Reading a nanobody interface on a DUF721 protein

The surface this nanobody covers is a helix and a nearby strand of a DUF721 domain-containing protein from Bacteria candidate phyla. The helix mixes aromatic and polar side chains, while the strand offers backbone for hydrogen bonding.

The target sequence: MNEPVHISLILKKVMEQVEKKLVENSITEDINWEKIVGEDLAKGSKVVGKKGKKLIVKVADTCYMFELNRMKNIIIDKVNLKSKIQISDIKIIVSLEEF

The starting nanobody: QVQLVESGGGLVQPGGSLRLSCAASGSIFRIALRGWYRQAPGKQRELVAHISSRGPTFYADSVKGRFTISRDNAKNTVYLQMNSLKPEDTAVYYCNELRAEEISPGVYDGFVGESWGQGTQVTVSS

This is the structural model for those sequences.
């Protein structure tokens, strides 16, 4: 006997991915990341989204993760001052994918 | 666990050069940040330079242009080439490693551990 029903679960997952993509695009349009962190750090980092009051940043390698963590409070202050969104924390993830 | 062993410190005249080495042994890390820190008498330890597993580097402003961090992956060794040394560069130099946690293939979240070498003395004096 086949499992006849996971269509609603599949559709829910697809809708969640679409909503995530739309949120990511809106946040990246609202934040001038290079102006906030500077050219050198922006070469290896980008904002990819927000969860609650936590900004999600993807970085190319560990030195960017280290430097952004050192600047975390400064970055939070600048985002809150210069953008439409309000954040209280930054989550930094190293991804080996191409930038 | 990784063990870090520094070498290459010593006494040198102002304007001279030294090359520090930091050899790593033990458990192999996947993605880590290797760095050099220094501590002068009566001062707090400060970052000098760091280098990512895939090459990107950063330098403290006080050493930029004079010091070069590099790595030899075959020897699991990180180097600090120190040129144009000044008396204010006198300190104990420590290497370290910050290890990142892999949360899915090719994706890392935060530093989960650190290891430090024993330190090597660099003295720049007439």
């Amino acid at each position: 006997m086949n499992e006849p029903v996971h269509i609603s679960l599949i559709l829910k997952k697809v809708m969640e991915q679409v909503e995530k993509k739309l949120v990511e695009n809106s946040i990246t349009e609202d934040i001038n990341w290079e102006k906030i962190v500077g050219e050198d750090l922006a070469k290896g980092s980008k904002v990819v989204g927000k969860k609650g009051k936590k900004l999600i940043v993807k970085v190319a390698d560990t030195c960017y993760m280290f430097e952004l963590n050192r600047m975390k409070n400064i970055i939070i202050d600048k985002v809150n001052l210069k953008s439409k969104i309000q954040i209280s924390d930054i989550k930094i993830i190293v991804s080996l994918e191409e930038f | 666990q990784v063990q870090l062993v520094e070498s290459g410190g010593g006494l040198v005249q102002p304007g001279g050069s030294l090359r520090l080495s930091c050899a790593a042994s033990g458990s192999i890390f996947r993605i880590a940040l290797r760095g050099w820190y220094r501590q002068a008498p009566g001062k707090q330890r400060e970052l000098v330079a760091h280098i990512s597993s895939r090459g990107p580097t950063f330098y403290a402003d006080s050493v930029k242009g004079r010091f070069t961090i590099s790595r030899d992956n075959a020897k699991n060794t990180v180097y600090l080439q120190m040129n144009s040394l000044k008396p204010e560069d006198t300190a104990v130099y420590y290497c370290n490693e910050l290890r990142a946690e892999e949360i899915s293939p090719g994706v890392y979240d935060g530093f989960v551990g650190e290891s430090w070498g024993q330190g090597t003395q660099v003295t720049v004096s007439s």

Every structure here, and every gain, loss or tie, is computed rather than measured. Numbering runs sequentially along each chain, with no antibody scheme. Each variant is built on and compared with the baseline, the best design so far. Substituted residues belong to the binder, and the partners they contact belong to the target.

We begin with Ser53Arg+Pro56Leu+Tyr108Phe+Asp109Trp. Ser53 grazes Asp61 and Thr62, Pro56 rests on Asp61 and Tyr64, Tyr108 lies along Val94 and Leu96, and Asp109 forms a salt bridge with Lys91. The variant ranks worse. Arg53 finds no steady partner, Leu56 adds Cys63, Phe108 keeps the old contacts, and Trp109 leans on Lys91 and Ile93. Losing the salt bridge may contribute, as may binder His50 withdrawing from Cys63.

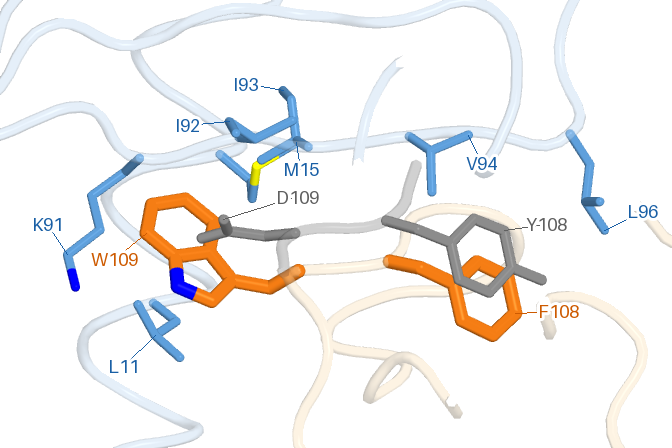
Tyr108Phe+Asp109Trp near target Lys91, Ile93 and Val94, with old side chains gray, new ones orange and target residues blue. Each close-up shows one of several predicted models, with close polar atoms joined by dashes; a bond that most other predictions lack is treated as absent in the text.

In Phe58Tyr+Gly106Pro+Gly110Val, the original Phe58 sits against Leu41, Cys63, Tyr64 and Glu67. Gly106 shares a backbone hydrogen bond with Leu96, and Gly110 brushes Met65 and Ile92. Predicted binding is much weaker, and the binder cannot be placed reliably. Proline lacks an amide hydrogen and restricts the backbone, making it one plausible culprit.

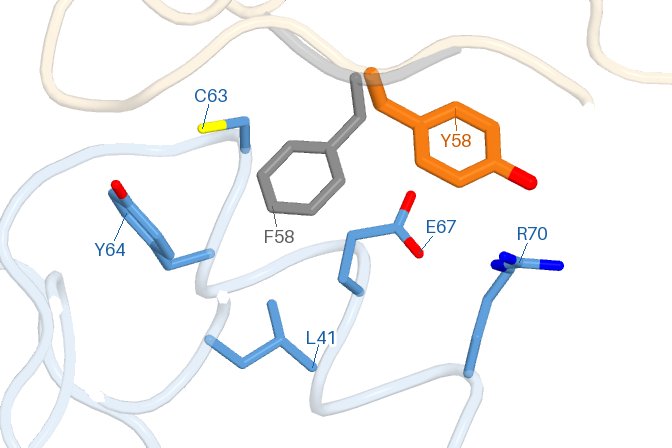
Phe58Tyr laid onto the baseline pose, beside target Leu41, Tyr64 and Glu67.

Ile31Leu+Leu33His+His50Ile+Tyr108Val spans all three binding loops. Ile31 touches Leu96, Leu33 covers Thr62, Cys63 and Phe66, His50 hydrogen-bonds to Glu67, and Tyr108 follows the strand. This scores far below the baseline, with no trustworthy complex. Isoleucine cannot supply histidine's hydrogen bond and valine covers less than tyrosine, though neither effect is isolated.

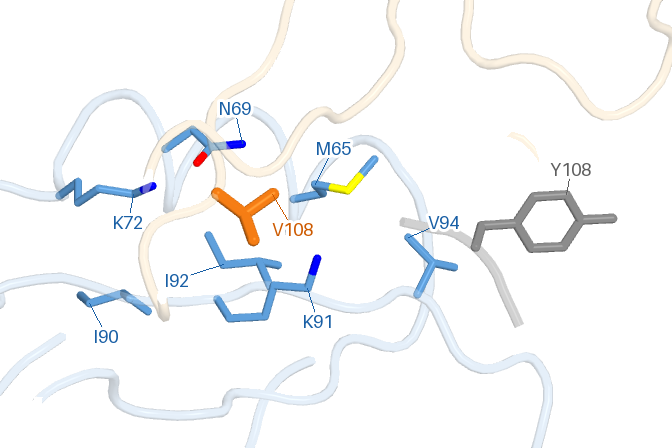
Tyr108Val laid onto the baseline pose, near target Met65, Ile92 and Val94.

Next comes Ala32Arg+Phe58Met+Gly106Thr+Gly110Ser, where Ala32's backbone bonds to Thr62, Phe58 spans Leu41 and the helix, and the glycines border the strand. By the model, it is less likely to bind. Thr106 retains the Leu96 bond and reaches Glu97, and Ser110 makes only light contact. Arg32 loses the Thr62 bond and Met58 gives up Leu41 and Cys63, suggesting a looser hold on the helix.

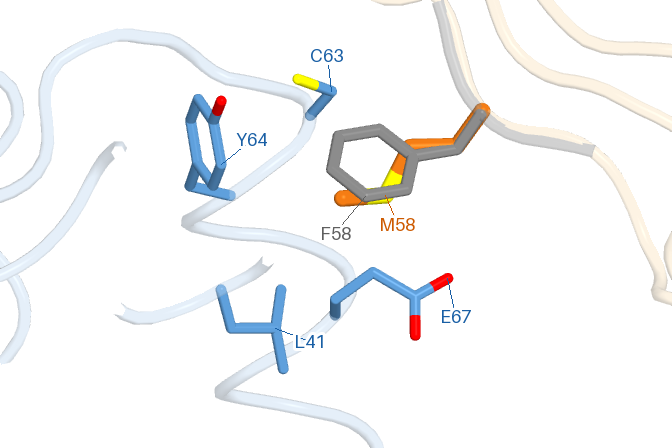
Phe58Met among target Leu41, Cys63, Tyr64 and Glu67.

Ile31Val+Ser52Arg+Arg54Leu+Phe58Asn alters the Leu96 contact of Ile31 and much of CDR2. There Ser52 hydrogen-bonds to Thr62 and Cys63, Arg54 pairs with Asp61, and Phe58 lies on the helix. Predicted binding is sharply reduced, and the pose is uncertain. Crowding at 52, lost charge at 54 and a missing ring at 58 could each matter.

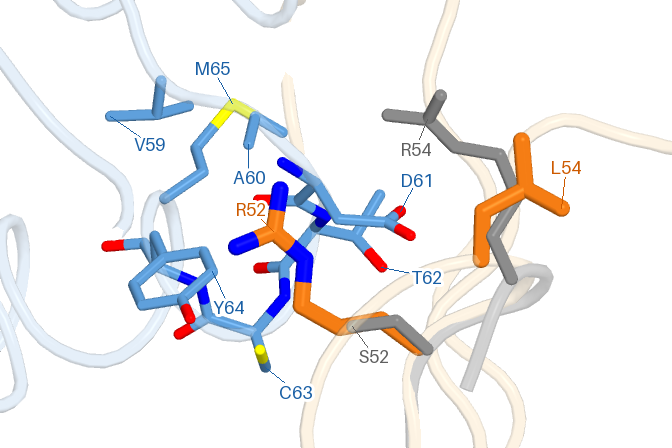
Ser52Arg+Arg54Leu laid onto the baseline pose, by target Asp61, Thr62 and Cys63.

Gly106Leu+Gly110Asp+Phe111Leu replaces the glycines near Leu96 and Met65, along with a ring seated on Thr62, Met65 and Phe66. It ranks far worse and yields no dependable pose. CDR3 may need the glycines' flexibility, the ring's breadth, or both.

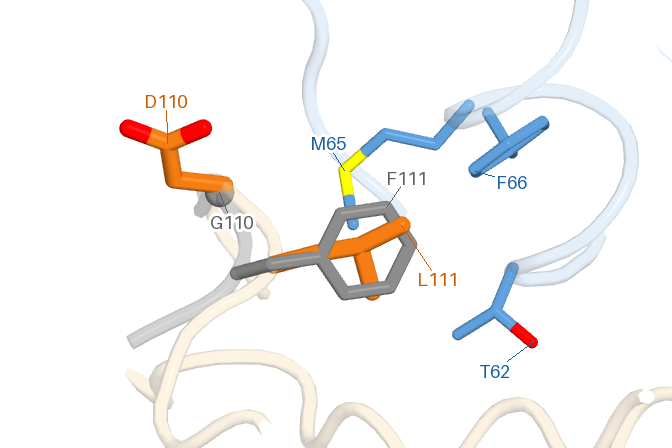
Phe111Leu+Gly110Asp laid onto the baseline pose, facing target Thr62, Met65 and Phe66.

With Leu33Asn+Phe58Asn+Phe111Ile, every substitution falls on a residue touching the helix: Leu33 and Phe111 at Thr62 and Phe66, Phe58 at Tyr64. The variant is much less likely to bind, by the model, which cannot settle on a complex. Removing so much nonpolar surface at once probably undermines the packing.

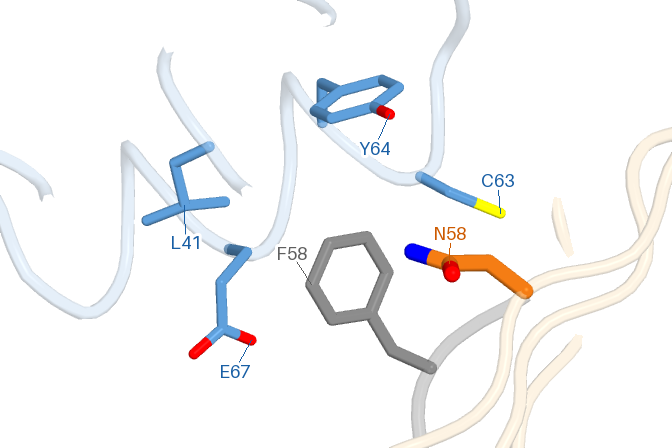
Phe58Asn beside target Leu41, Cys63, Tyr64 and Glu67.

Leu33Met+Phe58Ile+Gly110Ser revisits Leu33 on Phe66, Phe58 on Leu41 and Tyr64, and Gly110 near Met65. It scores below the baseline. Met33 leaves Phe66, Ile58 trades Leu41 and Tyr64 for Phe66, and Ser110 changes little. Binder His50 also loses its Glu67 bond. Hydrophobicity alone seems insufficient here, so shape probably matters too.

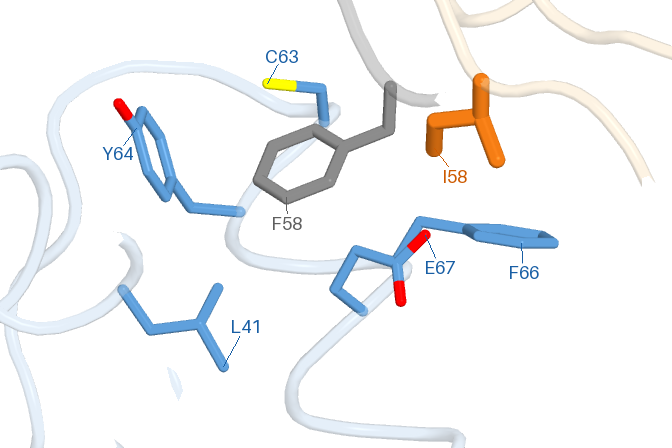
Phe58Ile among target Leu41, Tyr64, Phe66 and Glu67.

Leu33Glu changes only the CDR1 residue resting on Thr62, Cys63 and Phe66. Predicted binding is improved, and this becomes the baseline. Glu33 keeps those contacts while hydrogen-bonding to Thr62 and the Cys63 backbone, and binder Leu47 now reaches Phe66 and Arg70. Backbone amides at the start of a helix often welcome a carboxylate. That may outweigh the like charge of nearby Asp61 and the Thr62 bonds lost by binder Ala32 and Ser52.

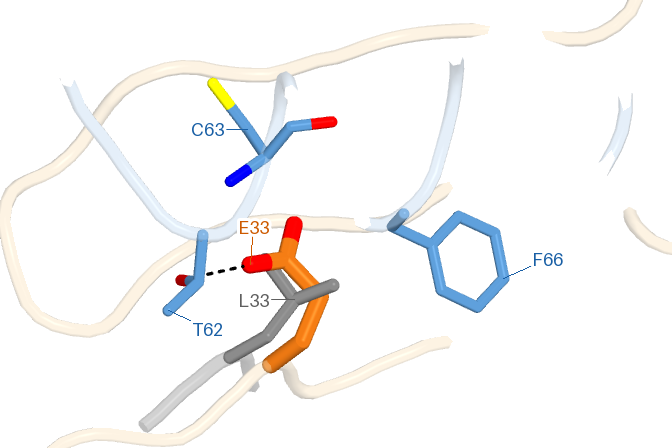
Leu33Glu against target Thr62, Cys63 and Phe66.

Arg54Phe+Gly110Ile+Phe111Tyr takes on Arg54's salt bridge to Asp61, Gly110's light touch on Met65, and Phe111's seat on the helix. The result ranks far worse, without a credible pose. Phenylalanine cannot complement Asp61's charge, and the added bulk at 110 and 111 may fit poorly.

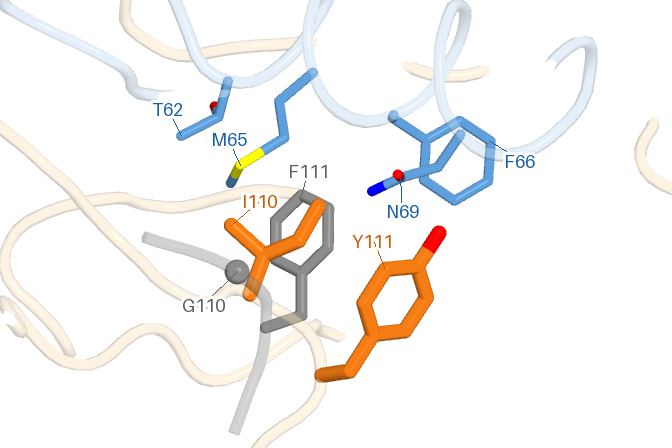
Phe111Tyr+Gly110Ile laid onto the baseline pose, near target Thr62, Met65 and Phe66.

Ser52Arg now appears alone, replacing a serine that hydrogen-bonds to Asp61. Predicted binding is far weaker, and no reliable placement emerges. Arginine might seem a natural partner for aspartate, but this spot close to the helix probably lacks room. That would also fit the earlier variant containing Arg52.

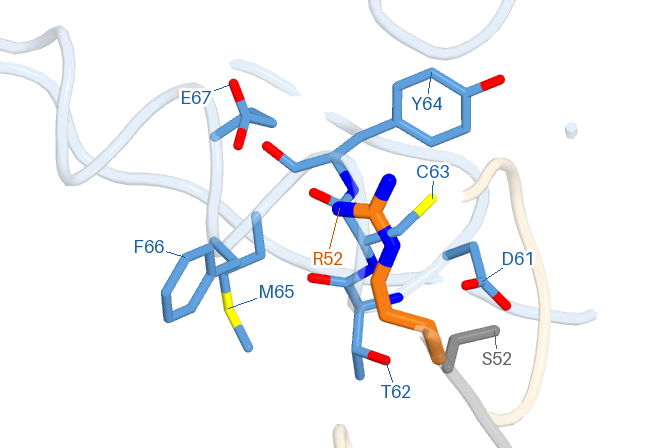
Ser52Arg laid onto the baseline pose, next to target Asp61, Thr62 and Cys63.

In Pro56Arg+Leu98Glu+Asp109Tyr+Val112Ser, the outgoing Pro56 touches Asp61 and Cys63, Leu98 touches Phe66, and Asp109 pairs with Lys91. Val112 has no steady partner. The variant scores above the baseline and replaces it. Arg56 forms a salt bridge with Asp61 and lies on Cys63 and Tyr64, while Tyr109 hydrogen-bonds to Lys91 and reaches Leu11. Glu98 only skims Phe66, and Ser112 stays clear. Binder Glu33's close approach to Asp61 also disappears. Better charge pairing and wider coverage are plausible reasons, but no single substitution can take the credit.

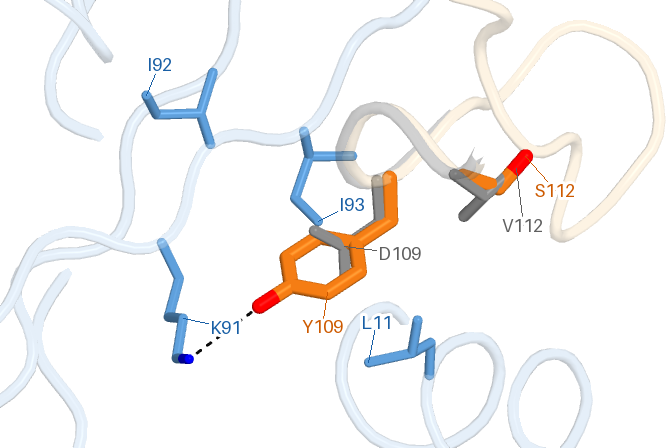
Asp109Tyr+Val112Ser, with target Leu11, Lys91, Ile92 and Ile93.

Glu33Leu restores the original residue where glutamate bonds to Thr62 and the Cys63 backbone. Predicted binding is greatly reduced. Leucine still covers the patch but cannot make those bonds, and binder Arg56 loses its Asp61 salt bridge while Phe58 leaves target Leu41. Glu33 appears to position neighboring contacts as well as making its own.

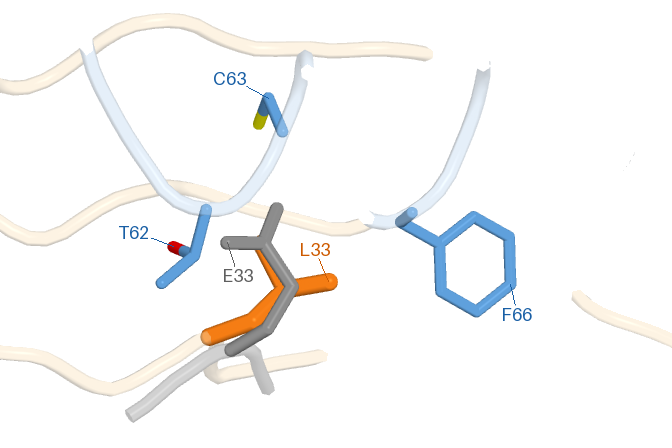
Glu33Leu at target Thr62, Cys63 and Phe66.

Arg54Gln+Val107Met+Phe111Met involves Arg54, now against Asp61 and bonded to the Leu96 backbone, Val107, which grazes the strand, and Phe111 on the helix. It ranks worse. Met107 gains Met15 and Ile93, but Gln54 lets go of Leu96 and Met111 has no lasting contact. The peripheral gains apparently cannot cover those losses.

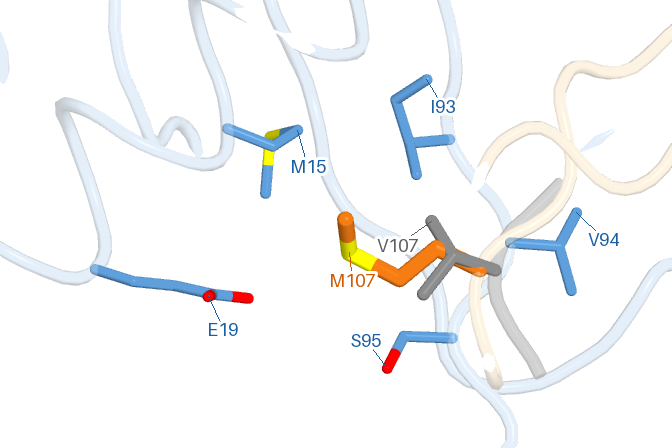
Val107Met near target Met15, Ile93 and Val94.

Tyr108Phe+Tyr109Asn+Gly110His rewrites a stretch in which Tyr108 pairs with Val94, Tyr109 meets Leu11 and Lys91, and Gly110 brushes Met65. This scores far below the baseline. Phe108 preserves its contacts and His110 settles on Met65, but Asn109 loses Leu11 and the Lys91 bond. The shorter side chain at 109 is a likely contributor.

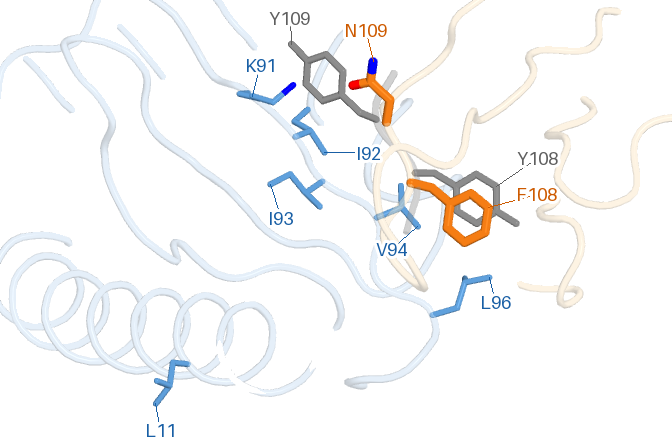
Tyr108Phe+Tyr109Asn near target Leu11, Lys91 and Val94.

Gly106Thr by itself changes the residue whose backbone bonds to Leu96. By the model, binding becomes much less likely, and the pose is unreliable. The loop may prefer a shape that comes easily to glycine. Thr106 did keep this bond in an earlier, lower-ranking variant, so it seems costly rather than impossible to accommodate.

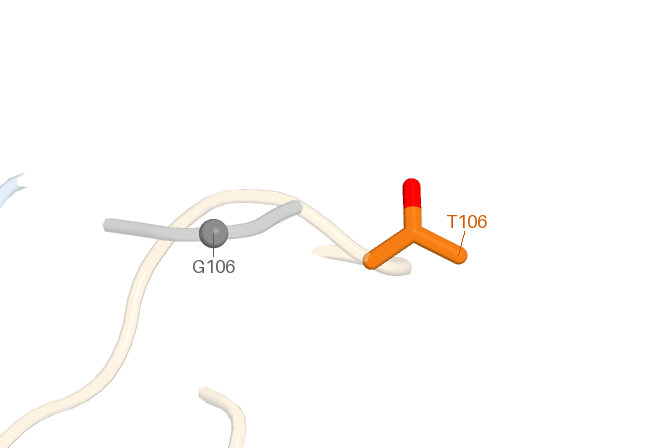
Gly106Thr laid onto the baseline pose, with no target residue close enough to draw.

Glu101Leu+Gly113Asp+Glu114Ala lies at the margin: Glu101 grazes Ile7, and the others have no steady partners. Predicted binding is stronger, making this the new baseline. None of the new side chains holds the target, so the contacts do not explain the gain.

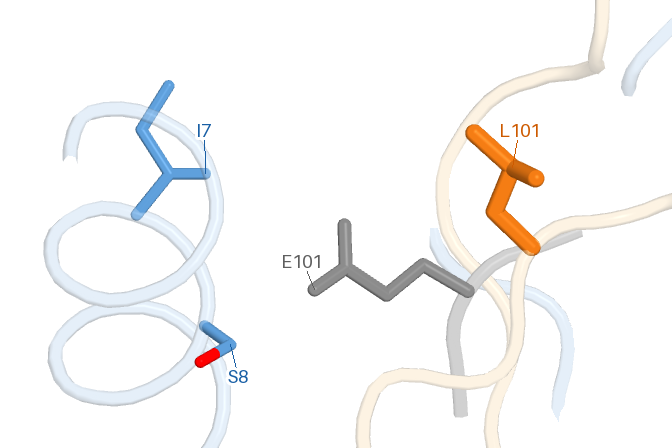
Glu101Leu near target Ile7 and Ser8.

Ile31Tyr+Glu33Leu+Leu101Glu replaces Ile31 on Leu96, Glu33 bonded to Thr62 and Cys63, and the unengaged Leu101. It ranks far worse. Tyr31 still touches Leu96 and Glu101 stays free, but the hydrogen bonds at 33 vanish, along with binder Arg56's salt bridge. The echo of Glu33Leu alone suggests that this reversion is largely responsible.

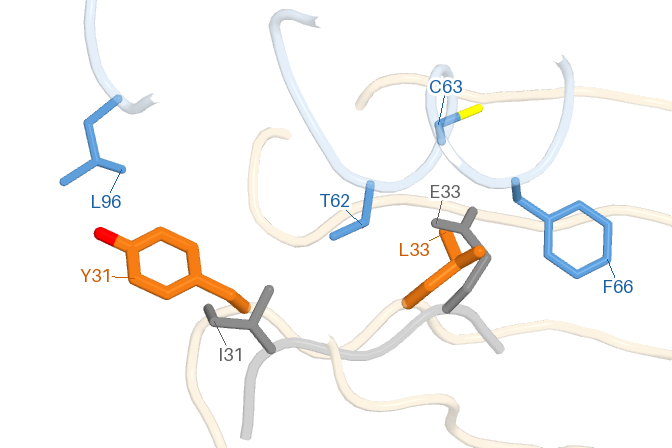
Glu33Leu+Ile31Tyr beside target Thr62, Cys63, Phe66 and Leu96.

Arg56Phe+Ile103Val+Tyr108Phe changes Arg56, which bonds to Asp61 and Tyr64, Ile103, which rests on Ser8 and Leu11, and Tyr108 along the strand. Predicted binding is reduced. Phe56 keeps the packing without the polar bonds, Val103 only grazes Ser8, and Phe108 holds its contacts. Binder Glu33 again sits close to Asp61, so poorer charge balance and lost reach may both count.

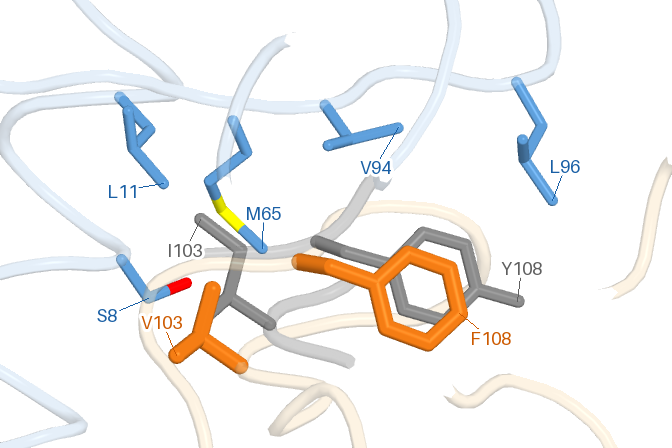
Tyr108Phe+Ile103Val near target Ser8, Leu11, Val94 and Leu96.

The best design overall carries Leu33Glu+Pro56Arg+Leu98Glu+Glu101Leu+Asp109Tyr+Val112Ser+Gly113Asp+Glu114Ala. It ranks far better than the start and has a confidently predicted interface.

Its sequence: QVQLVESGGGLVQPGGSLRLSCAASGSIFRIAERGWYRQAPGKQRELVAHISSRGRTFYADSVKGRFTISRDNAKNTVYLQMNSLKPEDTAVYYCNEERALEISPGVYYGFSDASWGQGTQVTVSS

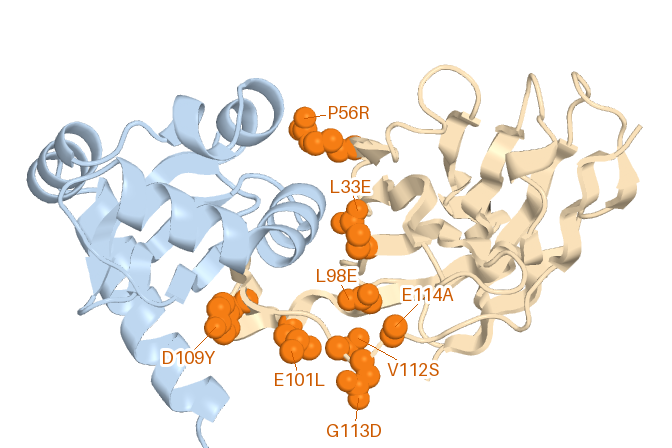
The final complex, with the target pale blue, the binder pale orange and side chains that differ from the start as orange spheres.

The predictions favor a binder that meets the start of the target's helix with well-placed polar groups. The clearest evidence is for glutamate at binder position 33, bonding to target Thr62 and Cys63, and for a small serine at 52. Arginines at 54 and 56 flank target Asp61, His50 bonds to Glu67, and the binder's Phe58 and Phe111 cover the helix's nonpolar surface.

Along the strand, the predictions favor glycine at binder position 106 and Tyr108, pairing backbone to backbone with target Leu96 and Val94. Binder Tyr109 links target Lys91 and Leu11, with Ile103 also covering Leu11. They argue against returning to leucine at 33, or placing arginine at 52 or threonine at 106, each tested alone. Giving up the rings at 58, 109 and 111, or the positive charges near Asp61, also looks unfavorable, though that evidence comes only from combined substitutions.